# Editing a minibinder against a DUF1819 family protein

The starting design is a helical minibinder of 74 residues, set against a DUF1819 family protein from Burkholderiaceae.

Target: MLGRVAVGVYNAEISAGSLLIPESRRIATLLLSHPSDEQWEAALNDENLLQKKPATARRQARLIRKRLETLDDEGLQLVAGGDSELCRQVLLAAAMRHSRLLSDFIRDVYAADLRRLEHTLNHRQWDGFLAECEHRDETVAQWAVSTREKLFQVIVRILFEAKYLDSTRQRGLTPPLAHPRAKAYLRQLGDLETLERLELLA

Starting design: MSDEEYRAYLARLFVLAAQDAVEKYVEETGRPASSISVQAIIDHFKEWGYDLASDMSDEEIEALAERYVRENLQ

Computed backbone of the complex, before any changes:
């Protein structure tokens, strides 16, 4: 207790990219083959799996792999081979499992807005959300202004790609129905918290 | 958000993305900030901003990048 190093509840890792849906399908397919480190590097570098410049590819692939490693092979199969709605929702779930920041934002801001019958997501809610995060994790106070703004932009983009927002500009709340197979998967995985947040329990 | 407010917001995001681009450039290359090209800043903003960059014309983006270099990196 006293003398414990403050380990952050939150990190800014999602600033490296959005949901990256096509890239995530390709990486999920690769991960299902259980690649060696050499096979992984060859796919990214020699084969240019993500079809990006090298620095971008490494950054995005690292983020995607961390998200997908919160899943098992069944989850990877849903990402790699599922229809676009199923893939999108399983990727959002993986992103929430990887990022406490994203998961708490969906609970504390998005779902709360729905309960208040709000029509849009506004930037003032982000400022308030980060202030609450600082109470939970003081290291959040150390994030640069550029990091804070990038994180908001990325969260908005993630929610837009997941169909939770109708645009990144107007940010109208458009909650989708949770896909039955995504729900069944999270239930089988035993992650009821992520399931609840995916469903927004509307 | 009005078009005017949105355009001001995009310009602010551009400045933040340009600062990030310069910071990463110096860290990765060890070269002085003033040696970054206008095109490198533009490319970084387009990647950093995702489809927000598509809400701006190429001319607007180039003008912002040239202004940033002139005002901050000279």
């Amino acid at each position: 207790m006293l003398g414990r190093v403050a380990v952050g509840v939150y990190n800014a890792e999602i600033s490296a990219g959005s949901l990256l849906i096509p890239e995530s399908r390709r990486i999920a397919t690769l991960l299902l083959s259980h690649p060696s480190d050499e096979q992984w590097e060859a796919a990214l570098n020699d084969e240019n799996l993500l079809q990006k410049k090298p620095a971008t590819a490494r950054r995005q692939a690292r983020l995607i792999r961390k998200r997908l490693e919160t899943l098992d092979d069944e989850g990877l199969q849903l990402v790699a081979g599922g229809d676009s709605e199923l893939c999108r929702q399983v990727l959002l779930a993986a992103a929430m499992r990887h990022s406490r920041l994203l998961s708490d934002f969906i609970r504390d801001v998005y779902a709360a807005d729905l309960r208040r019958l709000e029509h849009t997501l506004n930037h003032r809610q982000w400022d308030g959300f980060l202030a609450e995060c600082e109470h939970r994790d003081e290291t959040v106070a150390q994030w640069a202004v550029s990091t804070r703004e990038k994180l908001f932009q990325v969260i908005v983009r993630i929610l837009f790609e997941a169909k939770y927002l109708d645009s990144t500009r107007q940010r109208g709340l458009t909650p989708p129905l949770a896909h039955p197979r995504a729900k069944a998967y999270l239930r089988q995985l035993g992650d009821l918290e992520t399931l609840e947040r995916l469903e927004l329990l509307a | 958000m009005s078009d005017e407010e949105y355009r001001a917001y995009l310009a602010r995001l551009f400045v933040l993305a340009a600062q990030d681009a310069v910071e990463k450039y110096v860290e990765e290359t060890g070269r002085p900030a003033s040696s970054i090209s206008v095109q490198a800043i533009i490319d970084h903003f387009k990647e950093w901003g995702y489809d927000l960059a598509s809400d701006m014309s190429d001319e607007e983006i180039e003008a912002l990048a040239e202004r940033y270099v002139r005002e901050n990196l000279q």

From the binder's first helix, D3 forms a salt bridge with target R169, Y6 packs against the same arginine, and L16 lies on target S146 and E149. From the second, E47 meets target T56 and W48 rests on target K150. From the third, Y50 and D51 engage target R157.

All structures and binding effects here are computed, and none has been tested by experiment. Each trial edits the binder and is compared with the template, the best design so far.

## Trial 1: E47D

What does shortening an acid in the second helix do?

Prediction: E47D is computed to be neutral, and the template stays. E47 hydrogen-bonds to target T56 and packs against it. Aspartate keeps the charge with less reach, but this variant cannot be placed reliably, so its contacts are unknown.

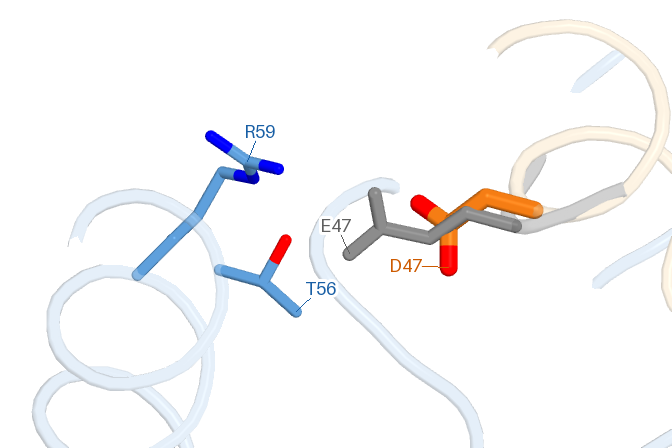
E47D near target T56 and R59, with the old side chain gray, the new one orange and target residues blue. Each close-up shows one of several predicted models, with close polar atoms joined by dashes; the description keeps to bonds found in a majority of the models.

## Trial 2: R12I

Does a branched hydrophobe in place of a first-helix arginine matter?

Prediction: R12I should be harmless, though no gain, and is not kept. Neither side chain touches the target consistently, which may explain why the charge is dispensable.

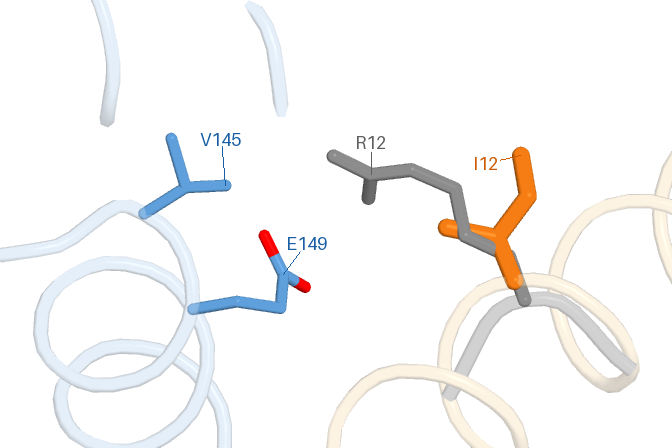
R12I with target V145 and E149.

## Trial 3: D51E

What if the acid in the third helix grows longer?

Prediction: D51E is computed to be neutral and leaves the template unchanged. D51 forms a salt bridge with target R157. Glutamate instead packs against R157 and target T168 and hydrogen-bonds to the threonine, apparently an even trade.

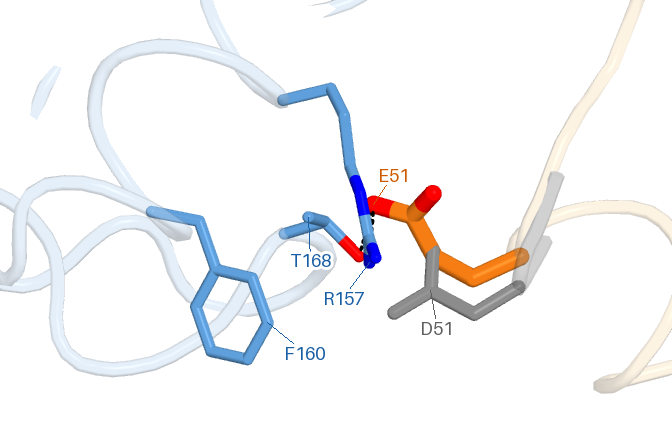
D51E with target R157, F160 and T168.

## Trial 4: Y9M

How does methionine compare with tyrosine in the first helix?

Prediction: Y9M is computed to be unfavorable and is dropped. Y9 only grazes target E149, F152 and R171, yet the variant's placement is uncertain. A rigid ring may support this edge of the interface better than a flexible chain.

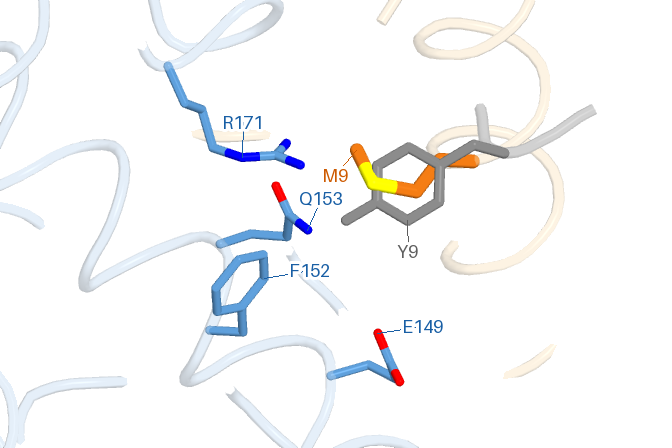
Y9M with target E149, F152, Q153 and R171.

## Trial 5: Y9D and L13R

What follows from placing opposite charges on the first helix?

Prediction: The pair is expected to be harmful and is set aside. Y9 and L13 both brush target E149. Arginine could in principle pair with that acid, while aspartate could repel it and removes the ring. No dependable pose emerges to distinguish these effects.

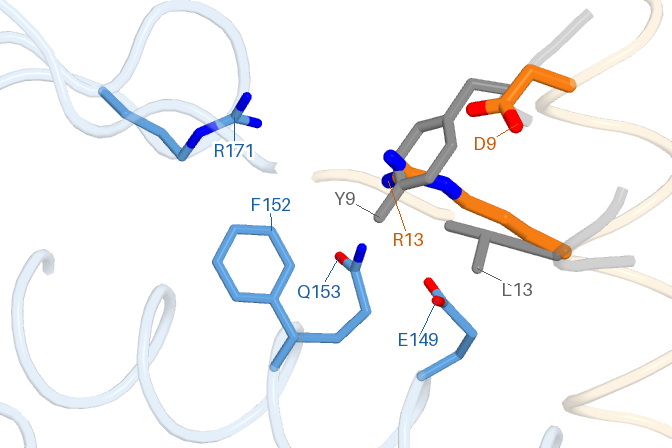
Y9D and L13R with target E149, F152, Q153 and R171.

## Trial 6: S2D, Y6E and S37T

What do two acids near the N-terminus and a threonine in a loop do?

Prediction: Together they are computed to be unfavorable, so the template stands. S2 and S37 have no lasting target contact, whereas Y6 packs against target R169. Losing a flat ring against arginine is a plausible cost, but the edits are inseparable and the new pose is uncertain.

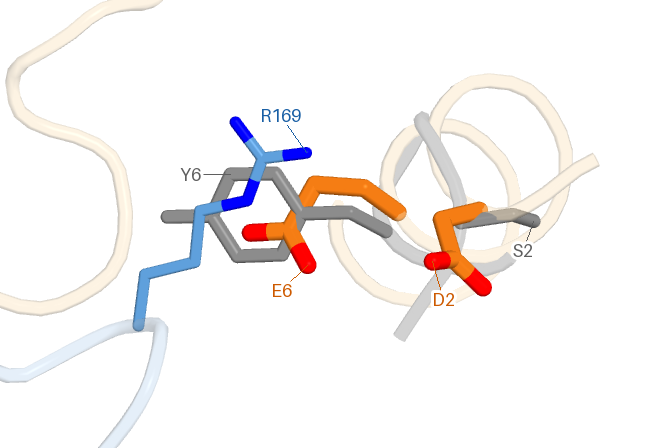
Y6E and S2D near target R169, with the variant laid onto the template's pose.

## Trial 7: W48Q and Y50E

What happens when aromatics in the second and third helices turn polar?

Prediction: This combination is predicted to be harmful and is discarded. W48 lies against target K150 and Y50 against target R157. Rings can cover the long hydrocarbon stems of such residues, which glutamine and glutamate probably do less well. The variant has no reliable placement.

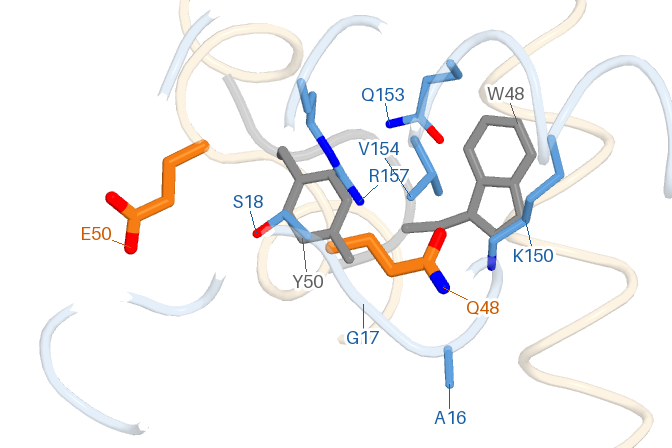
W48Q and Y50E with target residues including K150, Q153 and R157.

## Trial 8: E47D and L52K

How does the shorter acid fare alongside a lysine in the third helix?

Prediction: The outcome is computed to be unfavorable, and neither edit is kept. E47 contacts target T56, and L52 skims target Q153 and T168; the variant's contacts are unresolved. Since E47D alone is neutral, suspicion falls on lysine, which brings positive charge to an arginine-rich surface.

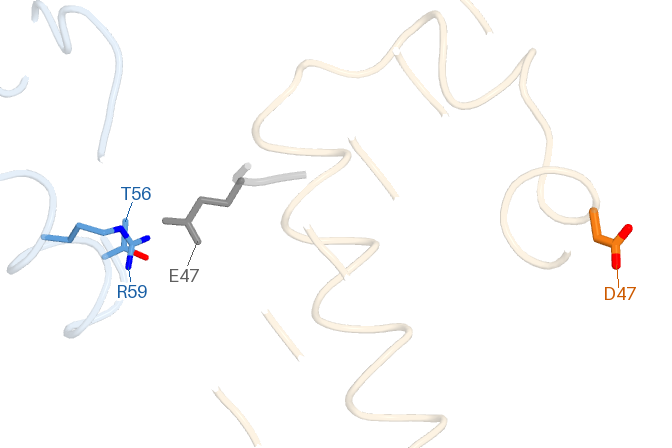
E47D near target T56 and R59, with the variant laid onto the template's pose.

## Trial 9: Y50P

What does proline do near the start of the third helix?

Prediction: Y50P is predicted to be helpful and enters the template. Tyrosine's packing against target R157 disappears, and proline makes no persistent contact. Elsewhere, binder L16 gains packing with target V145, W48 with target E149, and D51 with target T168. Proline often suits a helix's first turn and may settle its neighbors against the target.

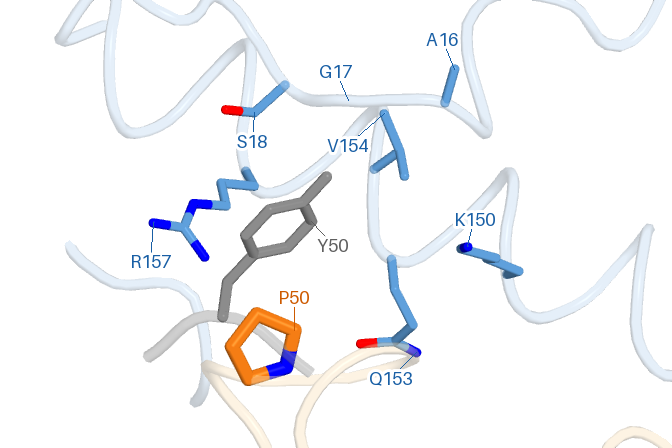
Y50P with target residues including K150, Q153 and R157.

## Trial 10: S2Y, P50Q and D51Q

What comes of an N-terminal tyrosine and two glutamines in the third helix?

Prediction: The set is computed to be strongly unfavorable and is rejected. In the template, S2 grazes target R169, and D51 pairs with target R157 and packs against T168. The glutamines remove both that charge and proline's rigidity. Either loss could matter, as could the tyrosine, and the pose is too uncertain to tell.

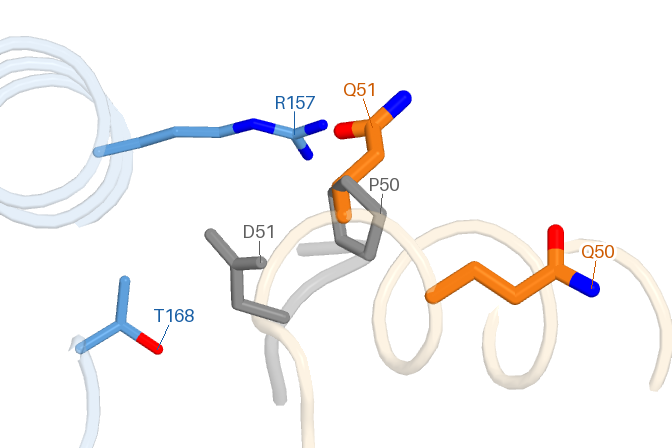
D51Q and P50Q near target R157 and T168, with the variant laid onto the template's pose.

## Trial 11: Q19G, D20P and S37T

What do glycine and proline in the first helix do, together with the loop threonine?

Prediction: The trio is computed to be favorable, and all three edits carry forward. Position 20 lightly touches target S146 before and after, while 19 and 37 hold no regular contact. Contacts do not explain the gain. Glycine and proline usually disrupt helices, so local reshaping is one possibility.

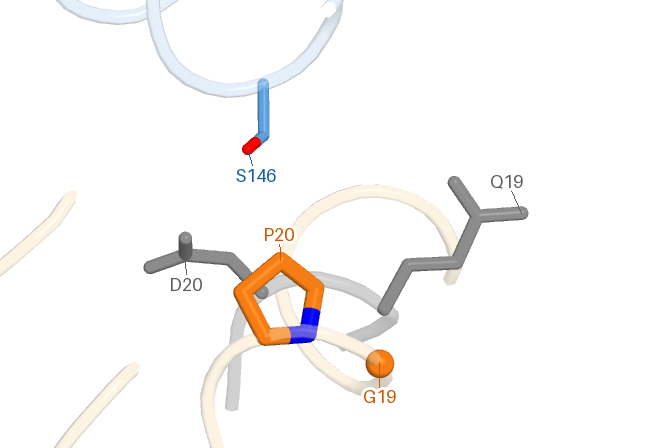
D20P and Q19G near target S146.

## Trial 12: D51L and L52E

What if acid and leucine trade places in the third helix?

Prediction: The swap is predicted to be very harmful and is not adopted. D51 pairs with target R157 and rests on T168, while L52 now packs against target Q153. Leucine cannot form a salt bridge, and glutamate is a poorer packing surface. The variant docks ambiguously, suggesting that the acid's location matters.

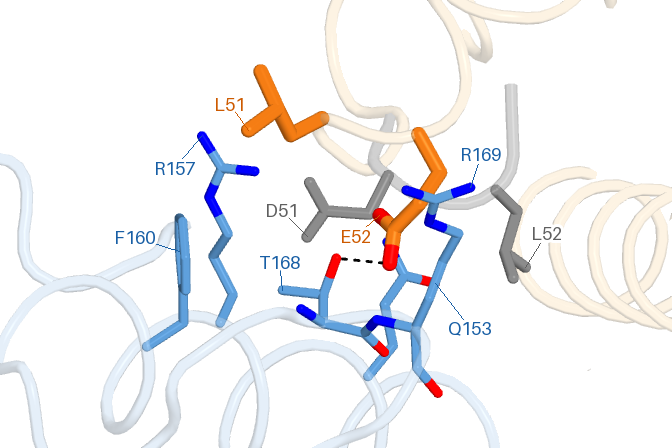
D51L and L52E with target residues including Q153, R157 and T168.

## Trial 13: E47D, G49S and P50Y

How does restoring tyrosine combine with the shorter acid and a serine in the preceding loop?

Prediction: These edits are computed to be highly unfavorable, and the template holds. E47 now has a salt bridge to target R59, which aspartate preserves. Serine and tyrosine add only glancing contacts, both with target K150 and tyrosine also with S18 and Q60. Binder W48 loses target E149 and D51 loses target T168. Both contacts arrived with proline, so its removal may contribute.

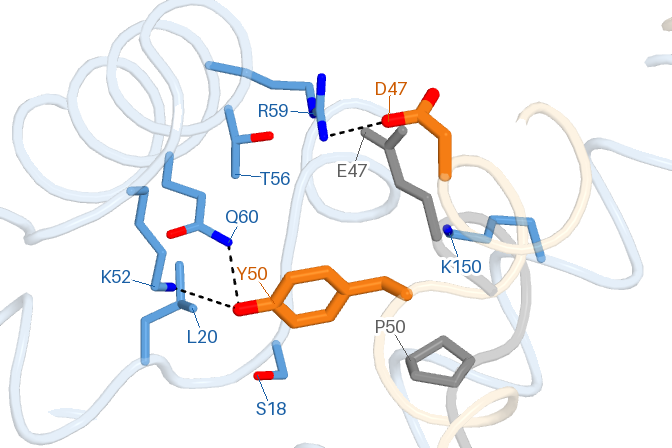
P50Y and E47D with target residues including S18, R59, Q60 and K150.

## Trial 14: Y9G

What is the effect of removing the side chain at position 9?

Prediction: Y9G is expected to be very harmful, so tyrosine stays. Y9 only brushes target H123 and E149, but the glycine variant finds no trustworthy pose. As with methionine, the missing ring may matter, and glycine could also loosen the first helix.

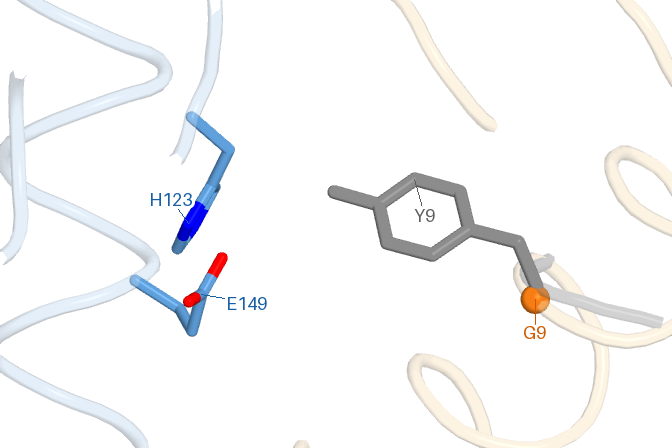
Y9G near target H123 and E149, with the variant laid onto the template's pose.

## Trial 15: L13M and S57T

What do a first-helix methionine and another loop threonine bring?

Prediction: The pair is predicted to be helpful and joins the template. Leucine and methionine both pack against target E149, and position 57 has no sustained contact either way. Flexible methionine might fit the glutamate's stem better, but the contacts show no clear cause and neither edit is tested alone.

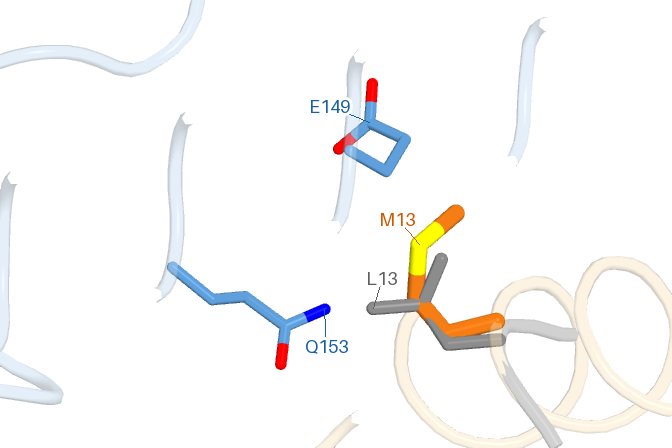
L13M with target E149 and Q153.

## Trial 16: S2D and E47D

What happens with aspartates at the N-terminus and in the second helix?

Prediction: They are computed to be harmless, without improving on the template, and are not kept. Position 2 still just grazes target R169. D47 retains the backbone hydrogen bond to target K150 but loses the salt bridge to R59, suggesting that this bridge is not essential.

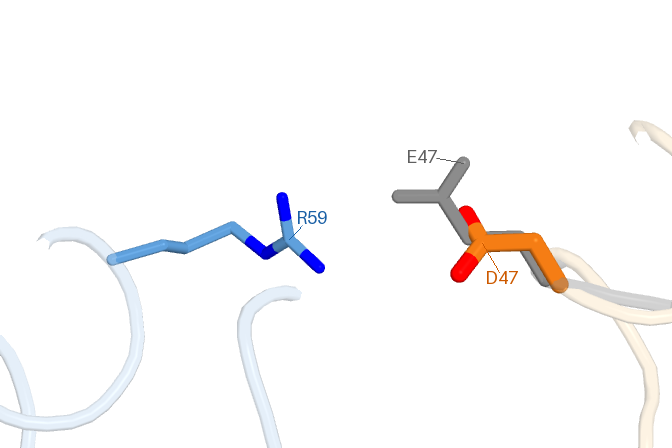
E47D with target R59.

## Trial 17: M13L, E23K and E47D

How does restoring leucine combine with a first-helix charge reversal and the shorter acid?

Prediction: The combination is computed to be strongly unfavorable and is dropped. L13 still packs against target E149, position 23 has no stable contact, and D47 keeps its links to target R59 and K150. The contacts leave the loss unexplained. Given E47D's neutral results, losing methionine or adding positive charge is the likelier cause.

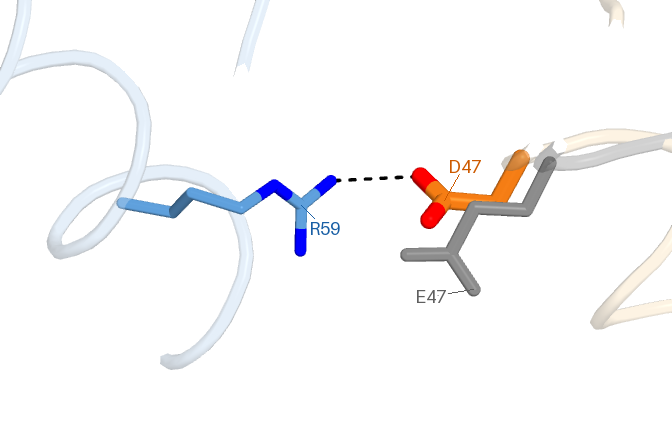
E47D with target R59.

## What this target wants from a binder

The best design comes from trial 15 and carries L13M, Q19G, D20P, S37T, Y50P and S57T. It is computed to be far more favorable than the start, with a confidently modeled interface.

Final design: MSDEEYRAYLARMFVLAAGPAVEKYVEETGRPASSITVQAIIDHFKEWGPDLASDMTDEEIEALAERYVRENLQ

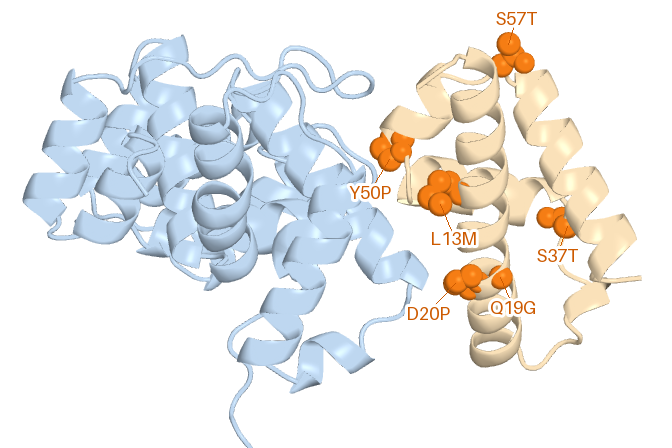
The final complex, with the target pale blue, the binder pale orange and side chains that differ from the start as orange spheres.

The predictions favor large nonpolar or aromatic side chains along the target helix spanning V145 to R157. Binder W48 is central, packing against target S146, E149, K150 and Q153 and hydrogen-bonding to the S146 backbone. Around it, M13 covers target E149, L16 covers V145, S146 and E149, and L52 meets Q153.

The modeled interface also pairs binder acids with target arginines: D3 with R169, E47 with R59, and D51 with R157. Either acid appears acceptable at 47 or 51. Binder Y6 adds a ring against target R169.

Proline at 50 and tyrosine at 9 are favored despite little direct contact. The predictions argue against smaller or more flexible residues at 9 and, on evidence from combined edits, against making 6, 13, 48 or 52 polar or charged, or removing the acid at 51.